User: Which surface does the binder cover? The target is the damage-inducible protein CinA from Alphaproteobacteria, possibly just one domain: MLTSQKLSKKLLEACSNRNMKLLTAESCTGGLLSANITSVAGSSSVFSYGFICYTNESKSKFLNVSNKIINKFGAVSYQTVKQMLTGLCNQAETNTLTIAISGVAGPNRSEAKPVGLVFIGVKISSCKTEAIAELNFGNIERNKIQQKSVYEALKMSLNIIRDTSDYKL

The starting antibody Fv is: VH: QVQLVESGPGLVQPSQSLSITCTVSGFSLDDSEVHWVRQSPGKGLEWLGVIDGIDFQQYNAAFISRLSITKDNSKSQVFFKMNSLQPNDTAVYYCDRQPVYGYPLDYWGQGTLVTVSA VL: DVLMTQSPLSLPVSLGDQASISCRSSQTSLHFSVNNYVEWYLQKPGQSPKLLIYKNKPDDYGVPDRFSGSGSGTDFTLKISRVEAEDLGVYYCFQNFMTSSTFGGGTKLEIK

The predicted pose of the binder on its target:
Amino acid sequence: MLTSQKLSKKLLEACSNRNMKLLTAESCTGGLLSANITSVAGSSSVFSYGFICYTNESKSKFLNVSNKIINKFGAVSYQTVKQMLTGLCNQAETNTLTIAISGVAGPNRSEAKPVGLVFIGVKISSCKTEAIAELNFGNIERNKIQQKSVYEALKMSLNIIRDTSDYKL
Amino acid sequence: QVQLVESGPGLVQPSQSLSITCTVSGFSLDDSEVHWVRQSPGKGLEWLGVIDGIDFQQYNAAFISRLSITKDNSKSQVFFKMNSLQPNDTAVYYCDRQPVYGYPLDYWGQGTLVTVSA
Amino acid sequence: DVLMTQSPLSLPVSLGDQASISCRSSQTSLHFSVNNYVEWYLQKPGQSPKLLIYKNKPDDYGVPDRFSGSGSGTDFTLKISRVEAEDLGVYYCFQNFMTSSTFGGGTKLEIK
Repeated sequence: MLTSQKLSKKLLEACSNRNMKLLTAESCTGGLLSANITSVAGSSSVFSYGFICYTNESKSKFLNVSNKIINKFGAVSYQTVKQMLTGLCNQAETNTLTIAISGVAGPNRSEAKPVGLVFIGVKISSCKTEAIAELNFGNIERNKIQQKSVYEALKMSLNIIRDTSDYKL
Repeated sequence: QVQLVESGPGLVQPSQSLSITCTVSGFSLDDSEVHWVRQSPGKGLEWLGVIDGIDFQQYNAAFISRLSITKDNSKSQVFFKMNSLQPNDTAVYYCDRQPVYGYPLDYWGQGTLVTVSA
Repeated sequence: DVLMTQSPLSLPVSLGDQASISCRSSQTSLHFSVNNYVEWYLQKPGQSPKLLIYKNKPDDYGVPDRFSGSGSGTDFTLKISRVEAEDLGVYYCFQNFMTSSTFGGGTKLEIK
């Protein structure tokens, strides 16, 4: 079993034990996070749906990300990922873990930003707590940036559940 | 029950390579990241690098040209290799655990002293 | 490059005094959510460093309530409300970024 599948299993168990649902919004990972989650049997009791918001227009259309924010800060930014999380939370049931990813997977730069720059956000819809990370994986292969993004998103998700006092085991 | 134990050569000649093995128990290398830190005489702690649960490495920029970190999950071992040692590389070398959940360096090995002869 | 600057390098105290150790980062990071944090480690003589503070609070590893962290962004402080003999040693701040990590230079807490 791949390491990210083991993390997905742990995440699904943590969510299931807390009657928590799971939603995703993916850009540079193209659905790889959701695929890792659904590779675990029984994931349908926790994972409801995800968006692949690969273009700027789709982030606005499906997640209400502001065109002004995208124009000012870019699609790969703290501000954009924060609005992607807000867009997910506005659609979510209470007690839903939301995960958002936007980054530069390469091989070419995007928005004058380096390959390997990835923003990942996690937020529980019923809580004030959110975590947004700026990650710099360096100029490595596209698929490695995607795999690392999935791995770090799963770690951040497990961490926010553990750090939230209402959901501690 | 979480434990990390460094095993190294003790003495190394100048320009030679250093190899240290970190043997871990009480946790899985699939779920945790292992960091390497050294402490030289008269200096504080110096972060060297990390290997994560999916075998990606990141290194301190000052060491990236001569440092390699690898692991063998089936043996519960992490391997540290640094080339072209000089006397100022004399230090105690530690391996440290960072849990999967993004926790800090919560468990440290006892360290192994490596002396590079002058 | 992220630089972590600690001050003072040596902090002589009497038992029972309040102590304050400062740590400054050369840059702000968004890798941590609101209220960027440093981790604090204590190394007692002859021992490996030991985690003391995580997210400005004593860690769950039995750290006394007299230890506290504060600060965000680039300026961080560790406070000890009443220094005890077991608190003596070298204190390090640490910031873990996914692409780099850095320790401060250390602060030795010692008896006057």

Reply: It covers a lysine-rich helical face and a neighbouring strand. The heavy chain lies across target K6, L7, K10, K148, Y151 and K155, while the light chain reaches the stretch from E130 to N136. Numbering is sequential along each chain. All structures and binding changes here are computed, and none is confirmed by measurement.

User: What does heavy I54L do?

Reply: It is predicted to be damaging. Heavy I54 rests against target T3, Q147, K148 and Y151, whereas the leucine variant cannot be placed reliably. The two residues are isomers, so shape probably matters here. The starting design remains the current lead.

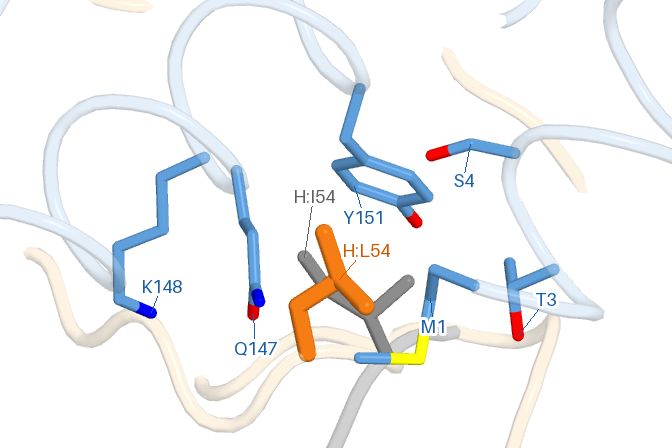
Heavy I54L near target T3, Q147, K148 and Y151, with the old side chain gray, the new one orange and target residues blue. The close-ups each come from a single predicted structure, whose polar contacts are dashed; the description keeps to bonds found in a majority of the models.

User: And heavy E33K with light L30V?

Reply: The pair is predicted to be very damaging and is dropped. Heavy E33 hydrogen-bonds to target Y151 and forms a salt bridge with K155, while light L30 only grazes Y78. No dependable pose emerges. Lysine facing lysine is a plausible cause, though neither mutation is isolated.

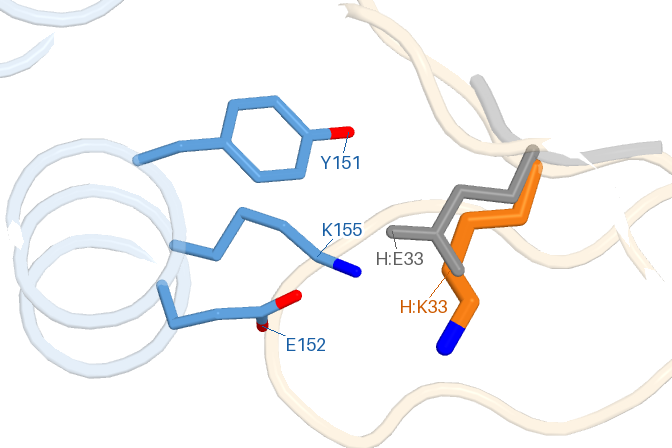
Heavy E33K laid onto the earlier pose, beside target Y151, E152 and K155.

User: How about heavy D30Y with heavy Y103E?

Reply: This step is predicted to be damaging, so the current lead stays. It removes the aspartate that pairs with target K6 and the ring that leans on R162. The new binding mode is uncertain, and either mutation could be responsible.

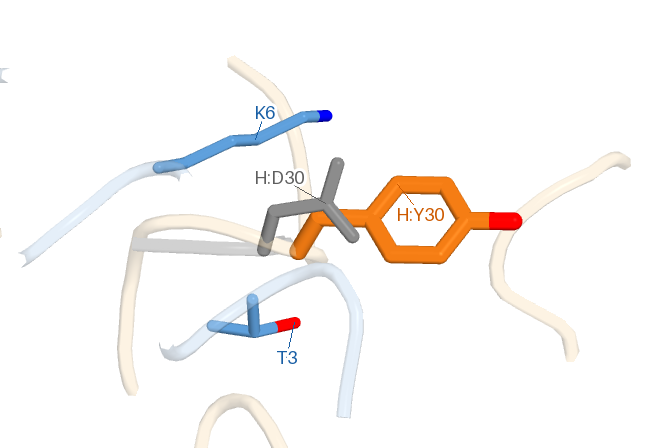
Heavy D30Y beside target T3 and K6.

User: What about light L30R?

Reply: It is predicted to be strongly advantageous and becomes the current lead. Arginine, like leucine, only brushes target Y78, so its own contacts don't explain the gain. Elsewhere, heavy V100 now meets Y151 and light T99 hydrogen-bonds to the N136 backbone, suggesting an indirect effect on seating.

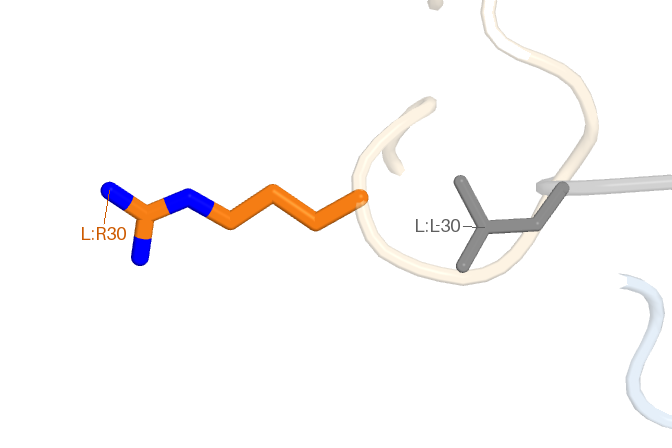
Light L30R, with the old binder laid onto the new pose and no target residue close enough to draw.

User: And light F32L?

Reply: That mutation is predicted to be very damaging and is rejected. Light F32 forms a backbone-to-backbone hydrogen bond with target I132. Leucine keeps no stable contact, and heavy E33 stops packing against Y151. The ring may hold this loop against the strand.

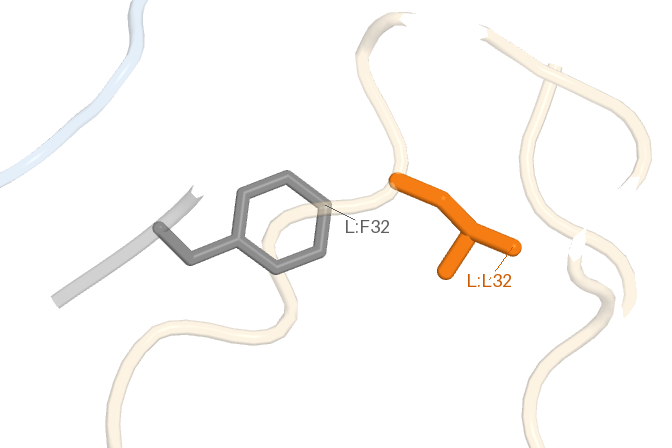
Light F32L, with the old binder laid onto the new pose and no target residue within drawing range.

User: What happens with heavy I54F and light T99Q?

Reply: Together they are predicted to be severely damaging, leaving the current lead unchanged. Heavy I54 sits between the target's helices, and light T99 both touches N136 and bonds to its backbone. Larger residues might crowd either site, but there is no trustworthy pose to check.

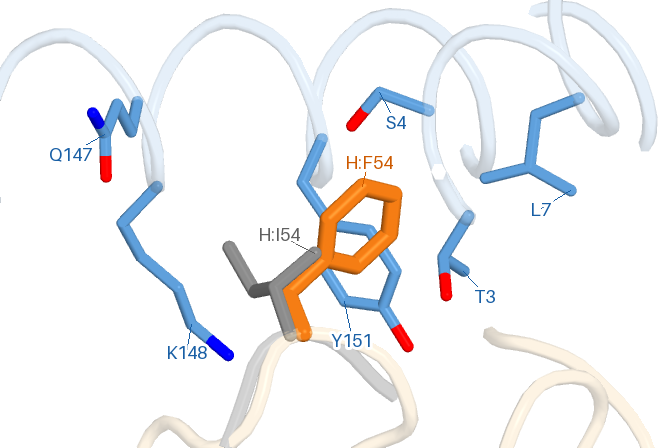
Heavy I54F laid onto the earlier pose, among target T3, L7, Q147, K148 and Y151.

User: And light S33D with light M98P?

Reply: This pair is predicted to be advantageous, and both mutations enter the current lead. The old residues made only glancing contact. Now light D33 rests on target A131, light P98 on L135 and E152, and light T99 gains L135 and F137. Closer packing probably helps, though the credit cannot be divided.

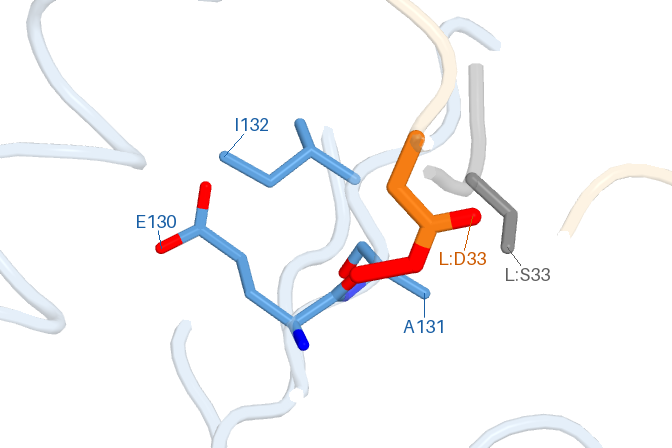
Light S33D beside target E130, A131 and I132.

User: What of heavy V100I with light H31Y?

Reply: The step is predicted to be advantageous, and both are carried forward. Heavy I100 keeps target L7 but leaves Y151. Light Y31 trades the histidine's contact with Y78 for A133 and M156, a nonpolar patch that may suit the larger ring. Light F32 bonds to the I132 backbone, while heavy Y103 and light Y54 stop packing on R162. Neither mutation is tested alone.

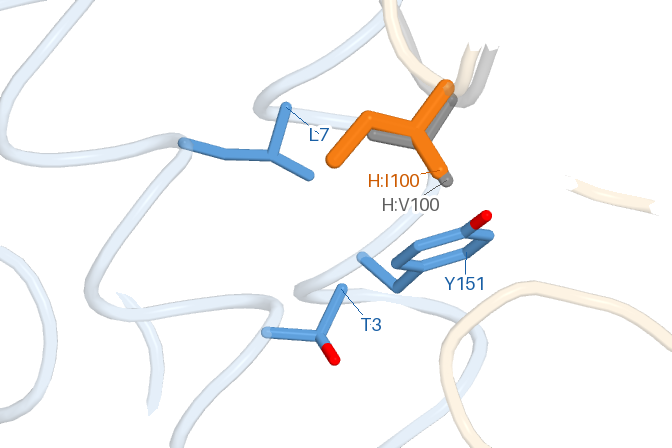
Heavy V100I near target T3, L7 and Y151.

User: How do heavy I100W and heavy G102S fare?

Reply: They are predicted to be highly damaging and are discarded. Heavy I100 lies on target L7, and heavy G102 skims N159 and R162. The variant has no convincing pose. Tryptophan may be too bulky, but a serine effect cannot be excluded.

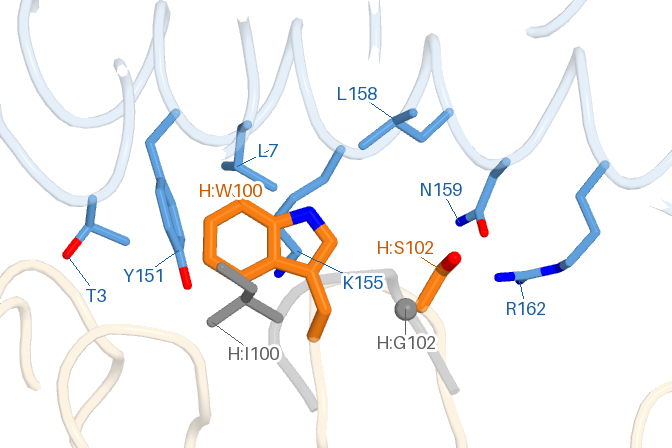
Heavy I100W and G102S laid onto the earlier pose, near target L7, Y151, N159 and R162.

User: And heavy D31E with light F32K?

Reply: The combination is predicted to be damaging and is not kept. Heavy E31 preserves the salt bridge to target K6. Light K32 still touches Y78 but loses both packing and backbone bonding with I132, and light F97 leaves L135. As with leucine, losing the ring is the likelier problem.

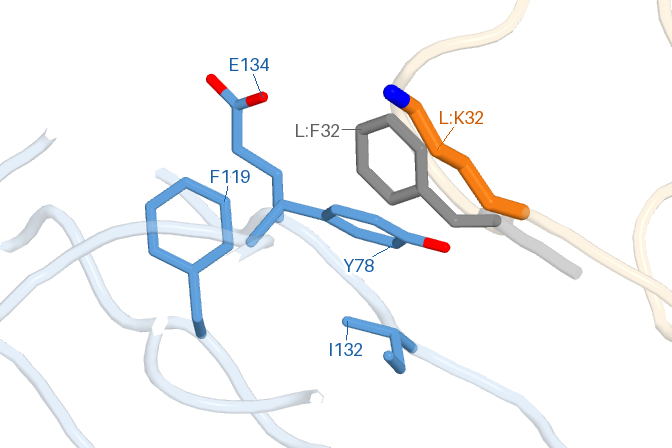
Light F32K near target Y78, F119, I132 and E134.

User: What about heavy I54V with light D60T?

Reply: This is predicted to be very damaging, so the current lead holds. Light position 60 has no lasting contact either way. Valine only grazes target T3 and Y151, and the binder shifts: light R30 and F32 gain contacts, but heavy E33 and D52 lose Y151. Valine plausibly underfills the site.

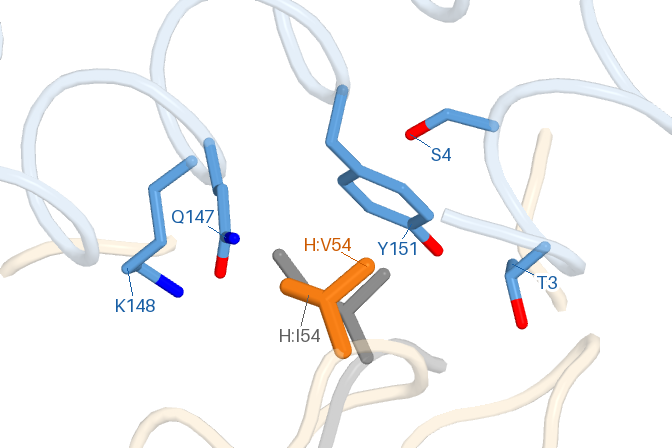
Heavy I54V among target T3, Q147, K148 and Y151.

User: And heavy G102I?

Reply: It is predicted to be tolerated, with no clear change, and is not adopted. Both residues only skim target N159 and R162, although heavy D30 loses its backbone bond to T3. The apparent room here casts more suspicion on the tryptophan in the I100W and G102S pair.

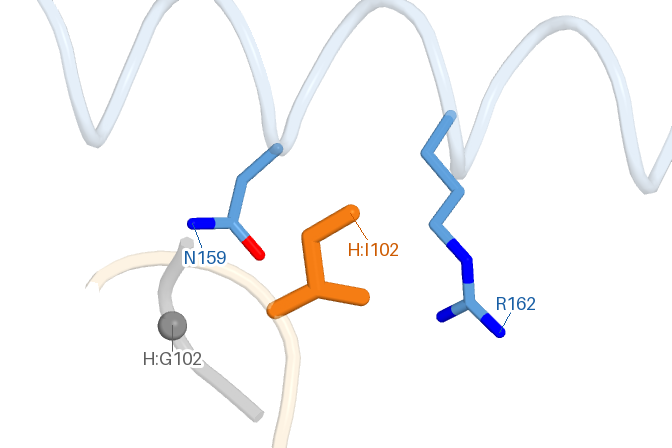
Heavy G102I beside target N159 and R162.

User: What do heavy D31N and heavy I54T do?

Reply: They are predicted to be severely damaging and are set aside. Asparagine removes the charge that pairs with target K6, and threonine puts a smaller, polar group where isoleucine packed against Y151. Either could matter, and the resulting pose is unreliable.

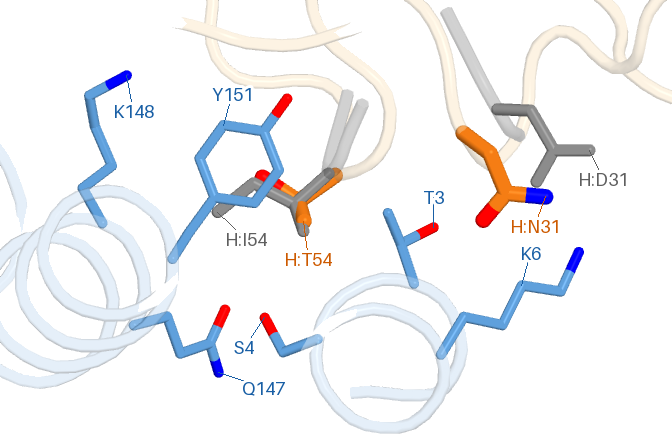
Heavy I54T and D31N laid onto the earlier pose, near target T3, K6, K148 and Y151.

User: And heavy D52P?

Reply: It is predicted to be very damaging and is rejected. Proline still touches target Y151 but cannot form the salt bridge with K148. The backbone bonds from heavy G53 to Y151 and heavy D30 to T3 also disappear, so proline may distort the loop as well.

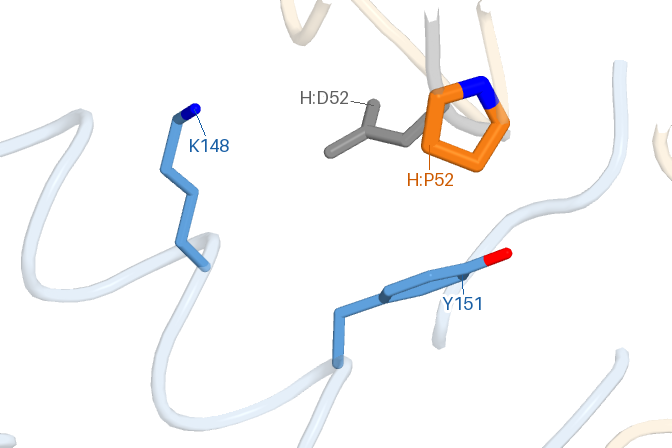
Heavy D52P beside target K148 and Y151.

User: How about heavy D30S with light Y54Q?

Reply: These are predicted to be tolerated, with essentially no difference, and the current lead stays. Heavy S30 keeps the backbone bond to target T3 and hydrogen-bonds to K6. Light Q54 bonds to R162 as tyrosine did. Retaining those bonds may be enough.

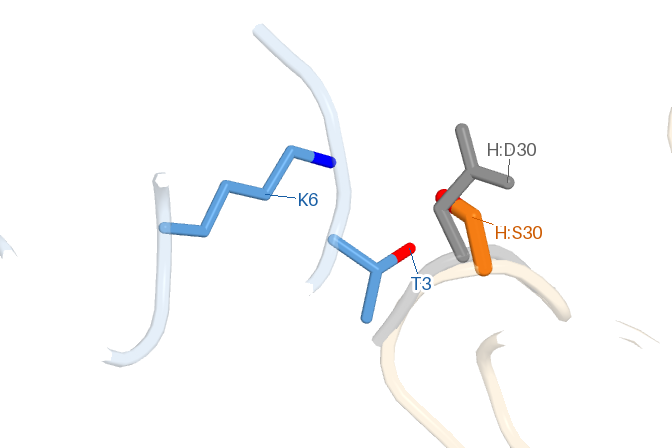
Heavy D30S beside target T3 and K6.

User: Which design is best overall?

Reply: The one carrying heavy V100I and light L30R, H31Y, S33D and M98P, which is predicted to bind far better than the start: VH: QVQLVESGPGLVQPSQSLSITCTVSGFSLDDSEVHWVRQSPGKGLEWLGVIDGIDFQQYNAAFISRLSITKDNSKSQVFFKMNSLQPNDTAVYYCDRQPIYGYPLDYWGQGTLVTVSA VL: DVLMTQSPLSLPVSLGDQASISCRSSQTSRYFDVNNYVEWYLQKPGQSPKLLIYKNKPDDYGVPDRFSGSGSGTDFTLKISRVEAEDLGVYYCFQNFPTSSTFGGGTKLEIK

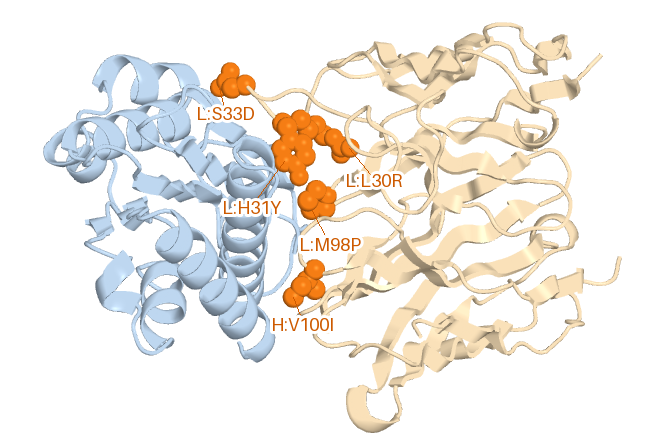
The final complex, with the target pale blue, the binder pale orange and side chains differing from the start as orange spheres.

User: What does this target want from a binder?

Reply: The predictions favor acidic residues at heavy 31, 33 and 52, facing target K6, K155 and K148 respectively. They favor isoleucine at heavy 54 against Y151, since every variant replacing it fares worse, and a moderately sized hydrophobic residue at heavy 100 against L7.

Along the strand, they favor phenylalanine at light 32 on Y78 and I132, and arginine at light 30, whose backbone pairs with E134 in the final model. Light Y31 on A133 and M156, D33 opposite K82 and P98 on L135 are supported only as parts of paired mutations. Heavy 30 and 102 and light 54 allow some variation.

The changes to avoid are reshaping heavy 54, removing the ring at light 32 and placing proline at heavy 52. Less certainly, avoid tryptophan at heavy 100 and removing or reversing the charge at heavy 31 and 33.